# A minibinder for a Xanthomonadaceae RNA polymerase sigma factor

The target is an RNA polymerase sigma factor from Xanthomonadaceae.

Target sequence: MAIDQTDITECYRRIHRPLHNVLMRLLWDGPECQDIAHDAFVRVWNRAGTVDRAALDSLVYATALNLAKNRLRWLGLRRLVGMEHADAAQAEDASPGDSPALRQALSHLPQGQRIVLLLSDIAGFSTAEIAGMLAIPAGTVSSRRHTALRRLRIFLDDSDG

Starting binder: MSRRERERRKRELQRRMIRLKEAVYDLQDEADRSGGEEAARLEAEVERLDDALLRAKREYFRL

Modelled complex:
Amino acid sequence: MAIDQTDITECYRRIHRPLHNVLMRLLWDGPECQDIAHDAFVRVWNRAGTVDRAALDSLVYATALNLAKNRLRWLGLRRLVGMEHADAAQAEDASPGDSPALRQALSHLPQGQRIVLLLSDIAGFSTAEIAGMLAIPAGTVSSRRHTALRRLRIFLDDSDG
Amino acid sequence: MSRRERERRKRELQRRMIRLKEAVYDLQDEADRSGGEEAARLEAEVERLDDALLRAKREYFRL
């Protein structure tokens, strides 16, 4: 099934904001998120001859998340190496849409739990869709979401103390 | 604790945090390829290592 440029433009209009919001809560780095989102759209366009129009949005998300996982591993290690400056940079780039307590709690979730939570509760994907995007069992998706919500509540309760 | 001892401890914690972070990523990749009880066990281990990483980070900033 061939998609055309109009399909990509419509997809961008539908998902660029929620995709950016998901990526920001993983990376906390506006320029990196912008680069990843653009790269994901380019990669999906370059594969247009094999893309089902109905699966376009989820394919862009899946592509962006694979790129983000690679960046997270590298950025996470780099931040540990240069540790004394990382927290100040995040404070400067804080999103006005999140409370400081929520941002801190999300940053303490393991990556796999955070990704599942963001896809289900910000991007609105079903368990089955998330399982397909991440190439993991649906049971793993459900358990990661459940654990993420429980940990988030604990962190938010501690930050009230 | 002397200044020299404090700096050595900070380096030890930093190396430990790097090893923990790498182990967490490797275990998450393995959990992604697993199912059932094996995936649940690996997920629990990821959570334990991530908590250890958080504790090491807190100690680092207290020095």

All structures and outcomes here are predictions from a model, and none has been checked by experiment.

## Helix 2 beside the target's Pro110 and Arg144

The first candidate puts valine in place of the binder's Asp50, and it ranks better than the starting design. Aspartate lies against the target's Pro110, whose nonpolar ring offers a charge little. Valine keeps that contact and reaches the target's Arg151, while the binder's Asp29 gains a salt bridge to the target's Arg73. Valine probably suits the proline better, and this design becomes the baseline for comparison.

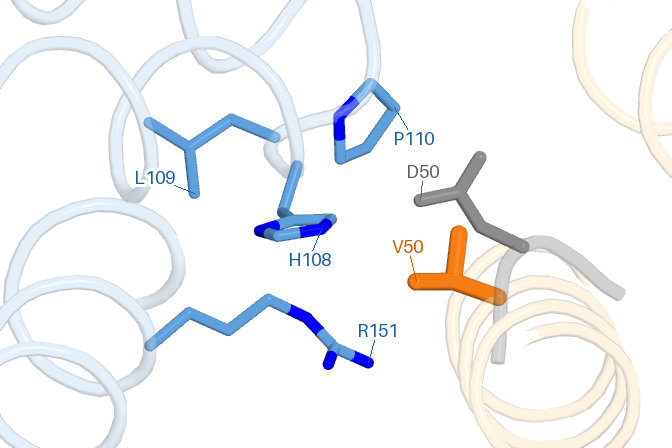
Valine in place of Asp50 near His108, Pro110 and Arg151, with the old side chain gray, the new one orange and target residues blue. Here and below, any dashes link polar atoms that lie close in one sampled model; a bond that most other predictions lack is treated as absent in the text.

Leucine in place of Glu43, also on helix 2, is a large predicted loss. Glutamate rests against the target's Arg144 and forms a salt bridge with it. Leucine cannot pair with the charge, which may be why the model finds no reliable binding position.

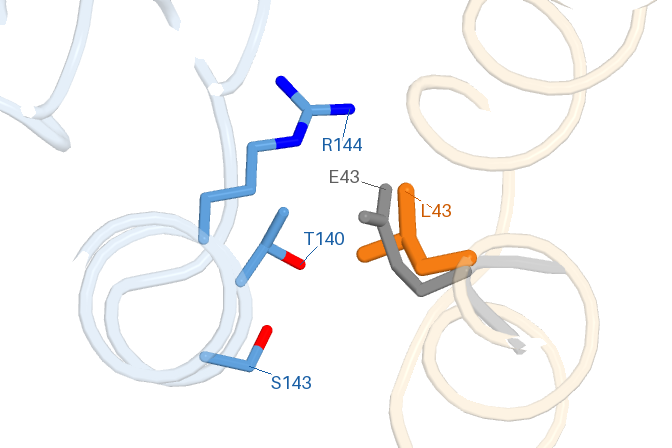
Leucine in place of Glu43, overlaid on the baseline pose near target Thr140, Ser143 and Arg144.

## Helix 1 and its surroundings

With aspartate in place of Gln28, the binder ranks far worse. Glutamine donates a hydrogen bond to the backbone of the target's Gly112. Aspartate is shorter and charged, and in this setting it yields no trustworthy complex to show what goes wrong.

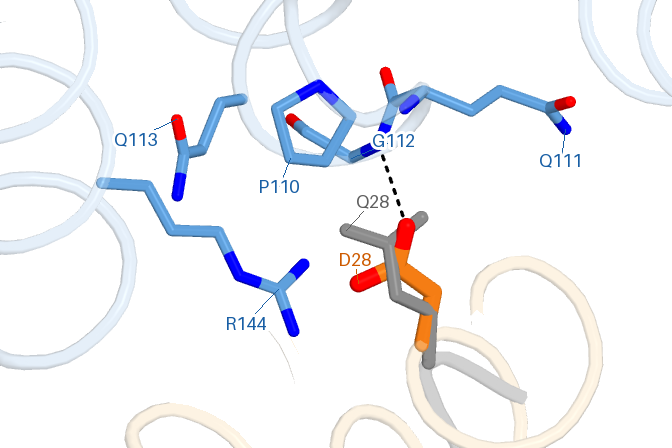
Aspartate in place of Gln28, near target Gln111, Gly112 and Arg144.

Methionine in place of Glu22 is expected to make a weaker binder. Both side chains lie against the target's Leu77, seemingly a good partner for methionine. Elsewhere, the binder's Gln28 settles against the target's Gly112, but Lys21 and Val50 lose touch with the target's Leu77 and Arg151, respectively. These indirect losses may outweigh any local benefit.

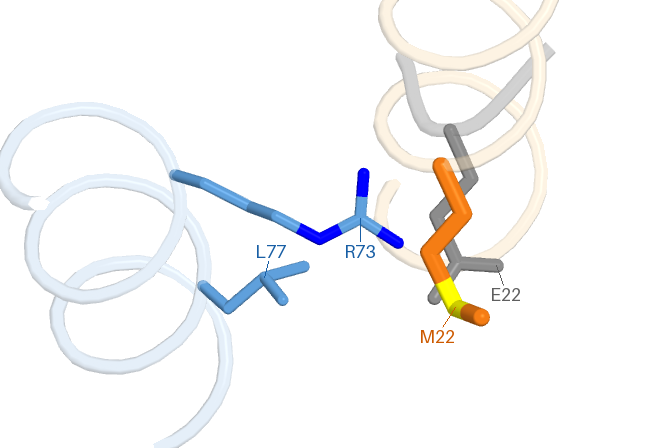
Methionine in place of Glu22, near target Arg73 and Leu77.

The next candidate combines proline in place of Glu22, glutamate in place of Asp32, lysine in place of Glu47 and methionine in place of Tyr60. It ranks far worse, and its placement is uncertain. Proline tends to break helices, and lysine brings positive charge to where Glu47 pairs with the target's Arg151. Asp32's salt bridges to the target's Lys69 and Arg144 are also at stake, as is Tyr60's contact with the target's Met83, so no single cause can be assigned.

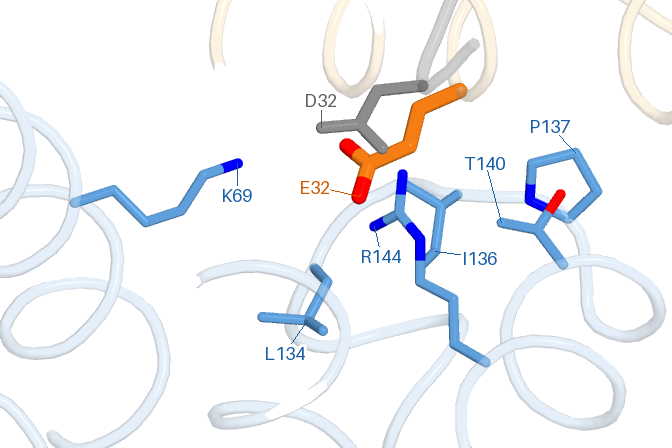
Glutamate in place of Asp32, overlaid on the baseline pose near target Lys69, Ile136 and Arg144.

A large predicted loss follows from isoleucine in place of Glu22. The model can no longer position the binder dependably. As with methionine, making this neighbor of the target's Leu77 hydrophobic does not help by itself, and the contacts leave the size of the drop unexplained.

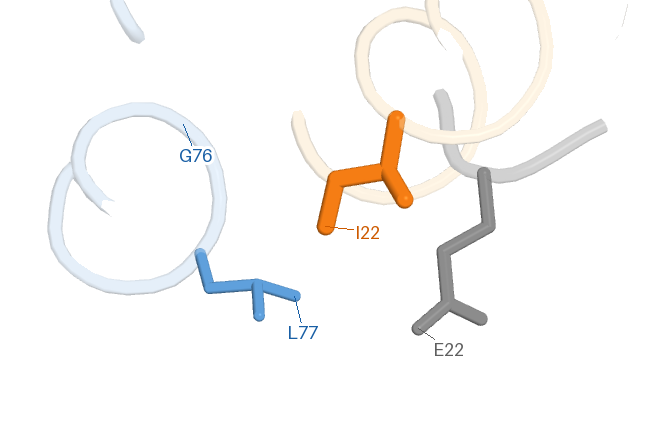
Isoleucine in place of Glu22, near target Gly76 and Leu77.

Tryptophan in place of Gln28 ranks far worse. No convincing complex emerges, perhaps because the bulky ring cannot fit where glutamine meets the backbone of the target's Gly112.

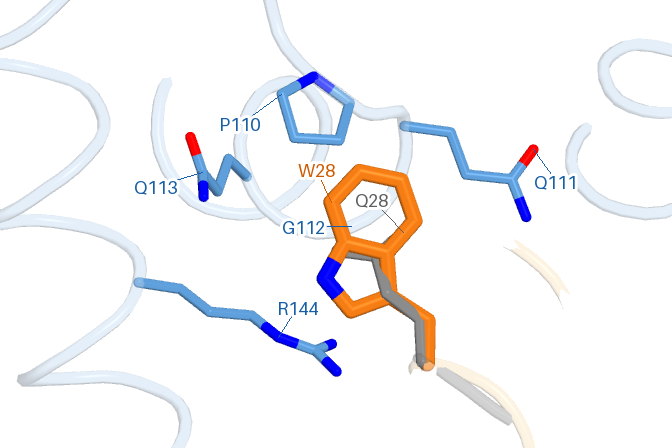
Tryptophan in place of Gln28, overlaid on the baseline pose near target Gln111, Gly112 and Arg144.

With leucine in place of Asp26, the design is expected to be a much weaker binder. The substitution removes a salt bridge to the target's Arg73 and leaves the binding position unresolved. An acidic partner for that arginine appears useful in this baseline.

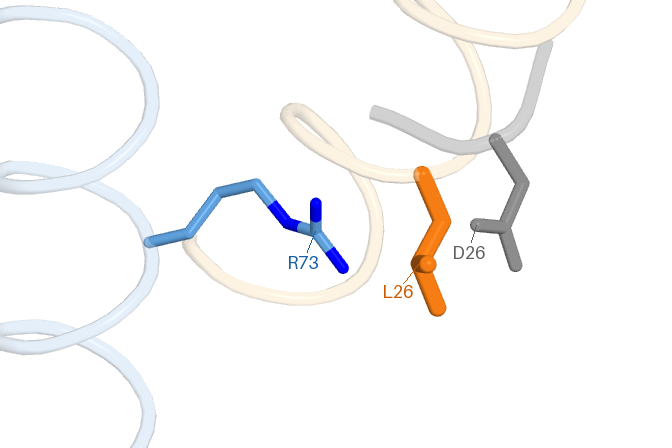
Leucine in place of Asp26, near target Arg73.

Putting leucine in place of Asp32 brings a large predicted loss. Aspartate touches the target's Ile136 while pairing with its Lys69 and Arg144. Leucine could suit the isoleucine but offers nothing to either charge, a plausible reason that no reliable arrangement is found.

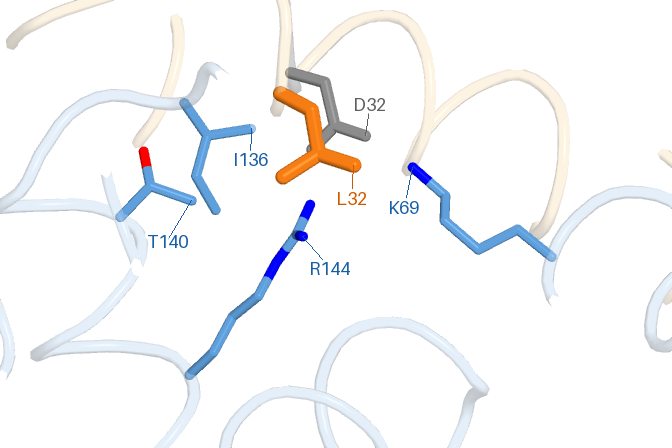
Leucine in place of Asp32, overlaid on the baseline pose near target Lys69, Ile136 and Arg144.

The candidate with isoleucine in place of Tyr25 ranks far worse. Tyrosine lies against the target's Arg73 and Gln111 and hydrogen bonds to the backbone of its Leu72. Isoleucine has neither the flat ring nor the hydroxyl, and the placement becomes doubtful, suggesting that tyrosine's particular shape matters.

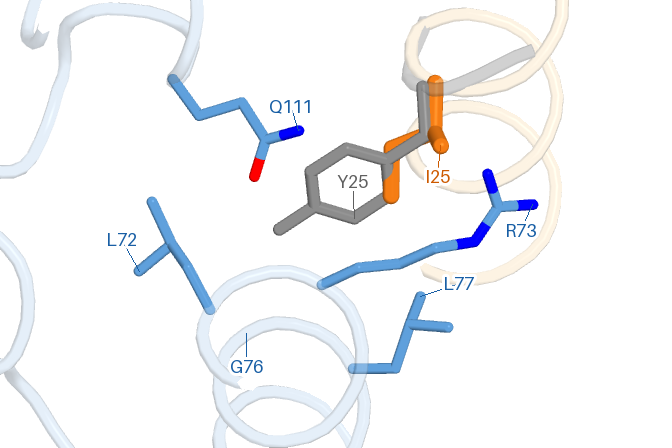
Isoleucine in place of Tyr25, overlaid on the baseline pose near target Leu72, Arg73 and Gln111.

## Both helices around the target's Arg144

Glutamine in place of Glu43 is a large predicted loss. It keeps nearly the same shape but cannot form the salt bridge to the target's Arg144, and the complex is left uncertain. Together with the leucine result, this suggests that the present baseline depends on that charge.

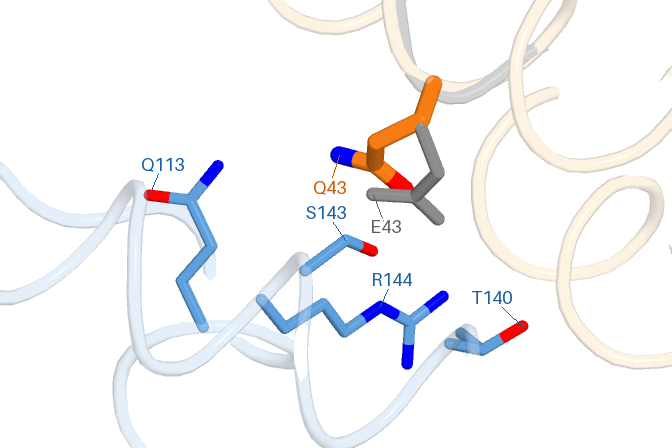
Glutamine in place of Glu43, overlaid on the baseline pose near target Thr140, Ser143 and Arg144.

The next candidate combines methionine in place of Glu22, aspartate in place of Gln28, leucine in place of Glu43 and phenylalanine in place of Val50. It ranks far better, and all four substitutions enter the baseline.

The binder's Asp28 retains a hydrogen bond to the backbone of the target's Gly112. It also engages the target's Arg144 through a salt bridge and a backbone hydrogen bond, while the binder's Leu43 rests against the same arginine. Phe50 gives up valine's contact with the target's Arg151 but spreads across its His108, Leu109 and Pro110. Met22 stays on the target's Leu77, which the binder's Lys21 no longer touches.

Three of these substitutions rank worse alone, so their effects depend on context. One reading is that Asp28 takes over the charge pairing from position 43, freeing it to be nonpolar. Phe50 has not been tried alone, however, and the gain belongs to the combination.

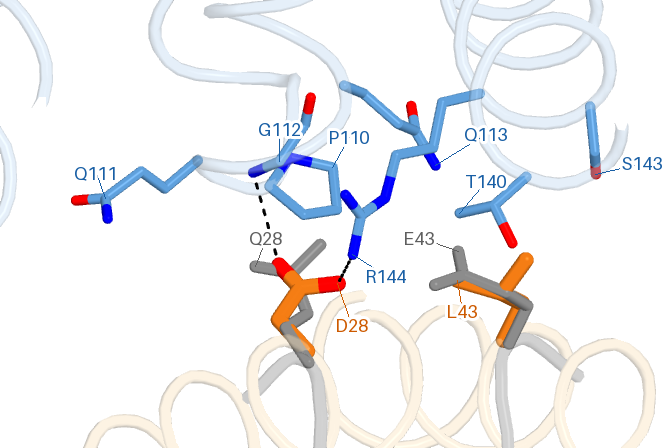
Aspartate in place of Gln28 and leucine in place of Glu43, near target Gly112, Thr140 and Arg144.

Asparagine in place of Gln14, glutamate in place of Asp32, tryptophan in place of Asp51 and glutamate in place of Tyr60 together rank far worse. No dependable complex results. Asparagine may be too short to reach the backbone of the target's Leu80 and Val81 as glutamine does, and tryptophan forfeits a salt bridge to its Arg151. The other substitutions lengthen the acid beside the target's Lys69 and Arg144 and put a charge by its Met83. Any of them could contribute.

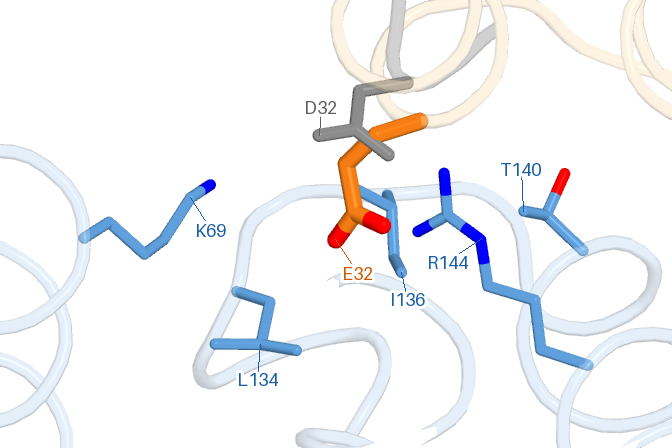
Glutamate in place of Asp32, overlaid on the baseline pose near target Lys69, Ile136 and Arg144.

Combining tryptophan in place of Tyr25, alanine in place of Asp28, tyrosine in place of Glu47 and glutamate in place of Asp51 is expected to give a much weaker binder. Alanine removes a charge partner for the target's Arg144, and tyrosine does the same for its Arg150 and Arg151. The ring beside the target's Arg73 grows, as does the remaining acid beside its Arg151. With the placement unresolved, these effects cannot be separated.

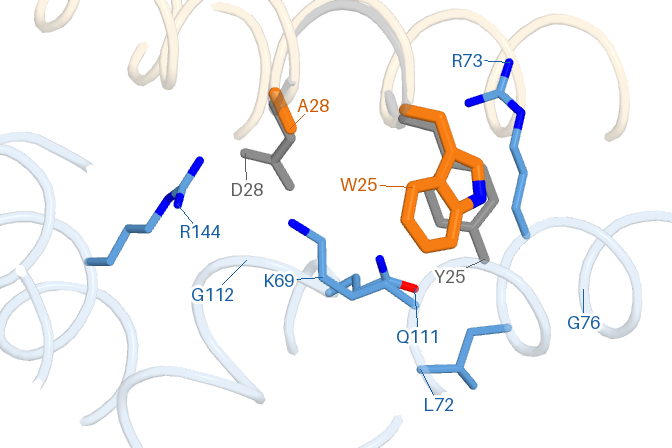
Tryptophan in place of Tyr25 and alanine in place of Asp28, overlaid on the baseline pose near target Arg73, Gly112 and Arg144.

## Side chains across the binding face

Leucine in place of Phe50 ranks far worse, and the model cannot settle on a complex. Phenylalanine covers the target's His108, Leu109 and Pro110. Leucine is also hydrophobic, so in this baseline the ring's breadth or flatness probably matters.

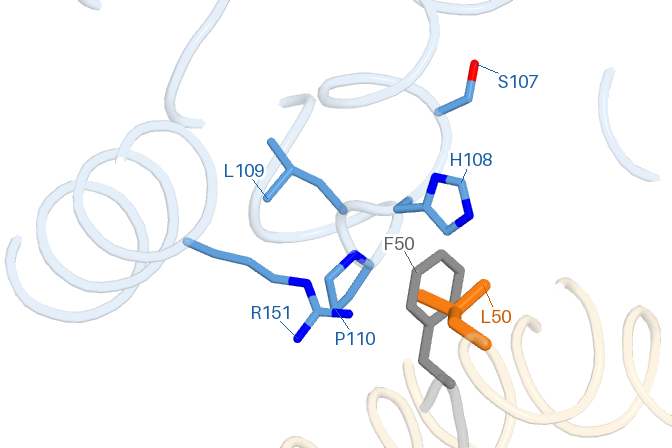
Leucine in place of Phe50, near target His108, Leu109 and Pro110.

With threonine in place of Asp32 comes a large predicted loss and an uncertain binding position. Threonine is polar but, like leucine, cannot form salt bridges with the target's Lys69 and Arg144. Both results suggest that this site needs a charge.

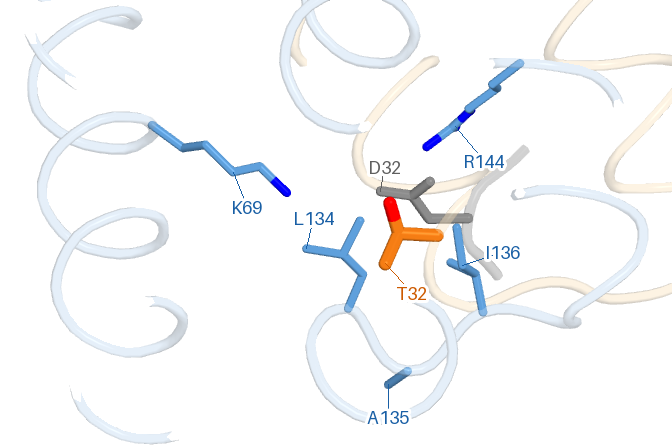
Threonine in place of Asp32, near target Lys69, Ile136 and Arg144.

Phenylalanine in place of Leu43 ranks far worse. The ring keeps leucine's contact with the target's Arg144 and adds one with its Thr140, but the binder's Asp28 loses its backbone hydrogen bond to the arginine. The extra bulk may disturb that arrangement, so touching more of the target is not necessarily an advantage.

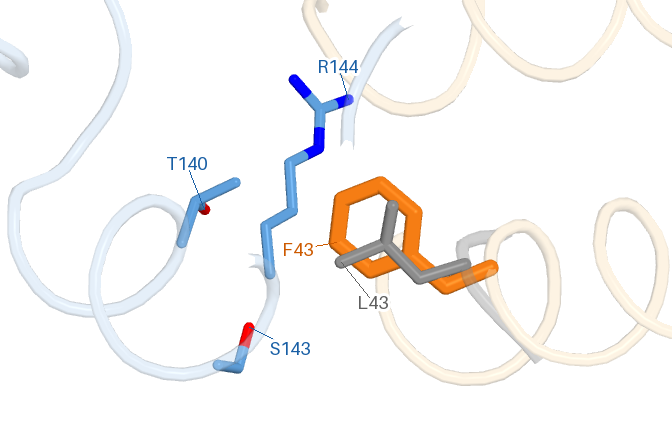
Phenylalanine in place of Leu43, near target Thr140, Ser143 and Arg144.

Leucine in place of Lys21, on helix 1, is a predicted gain. Lysine lies against the target's Gly76 and Leu80, a surface with no charge to pair with. Leucine keeps those contacts and adds the target's Leu77. The closer nonpolar match seems to outweigh the loss of the hydrogen bond from the binder's Tyr25 to the backbone of the target's Leu72. Leu21 joins the baseline.

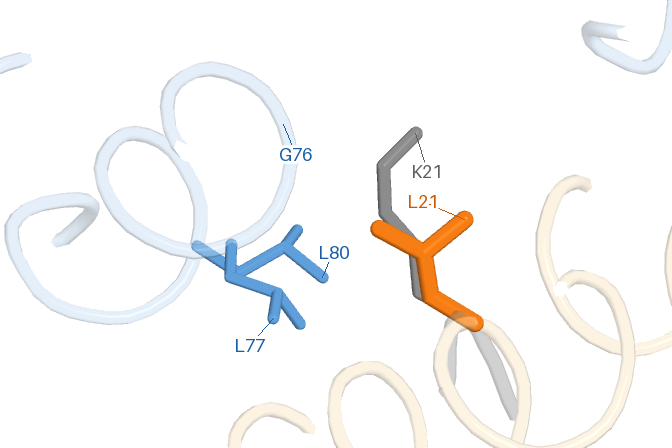
Leucine in place of Lys21, near target Gly76, Leu77 and Leu80.

Valine in place of Lys57, on helix 2, is expected to make a much weaker binder. No reliable complex is found, although lysine only grazes the target's Met83. So slight a contact does not explain the result.

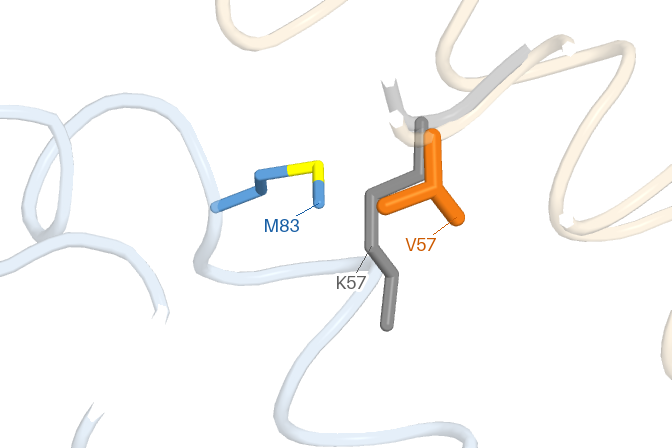
Valine in place of Lys57, overlaid on the baseline pose near target Met83.

## What the target wants from a binder

The best design is the baseline carrying Leu21, Met22, Asp28, Leu43 and Phe50. It ranks far better than the start, and its interface is predicted with confidence.

Final binder: MSRRERERRKRELQRRMIRLLMAVYDLDDEADRSGGEEAARLLAEVERLFDALLRAKREYFRL

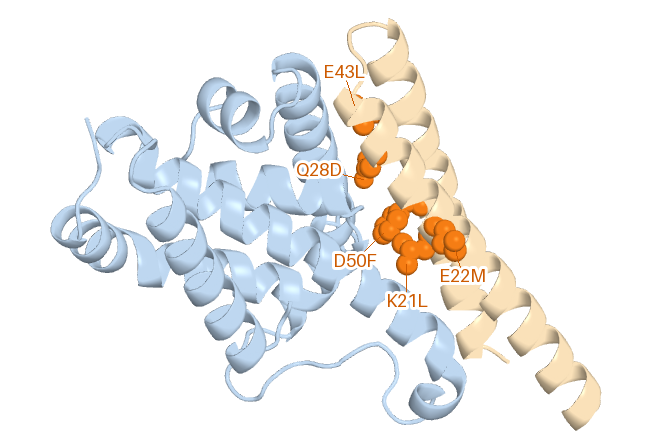
The whole final complex, with the target pale blue, the binder pale orange and side chains that differ from the start as orange spheres.

The predictions favor nonpolar side chains on two target surfaces. Along the target's Gly76 to Met83, they prefer leucine to lysine at binder position 21, supported by Met17, Ile18, Met22, Tyr60 and Phe61. Over the target's His108 to Pro110, they favor phenylalanine at binder position 50, flanked by Val46 and Leu54. The binder's Tyr25 supplies a ring against the target's Arg73 and Gln111, and Gln14 hydrogen bonds to the target's backbone.

The predictions also favor acids facing the target's basic residues. The binder's Asp28 and Asp32 serve the target's Arg144, while Asp29 and Asp32 serve its Lys69, and Asp29 its Arg73. On helix 2, Glu47 meets the target's Arg150 and Arg151, with Asp51 sharing the latter.

They argue against removing the charge at binder positions 26 or 32, placing bulky rings at 28 or 43, or swapping Tyr25, Phe50 or Lys57 for the branched nonpolar residues tried. Met22, Asp28 and Leu43 are favored only as a group with Phe50, so a substitution that ranks worse alone can still be worth trying alongside changes to its neighbors.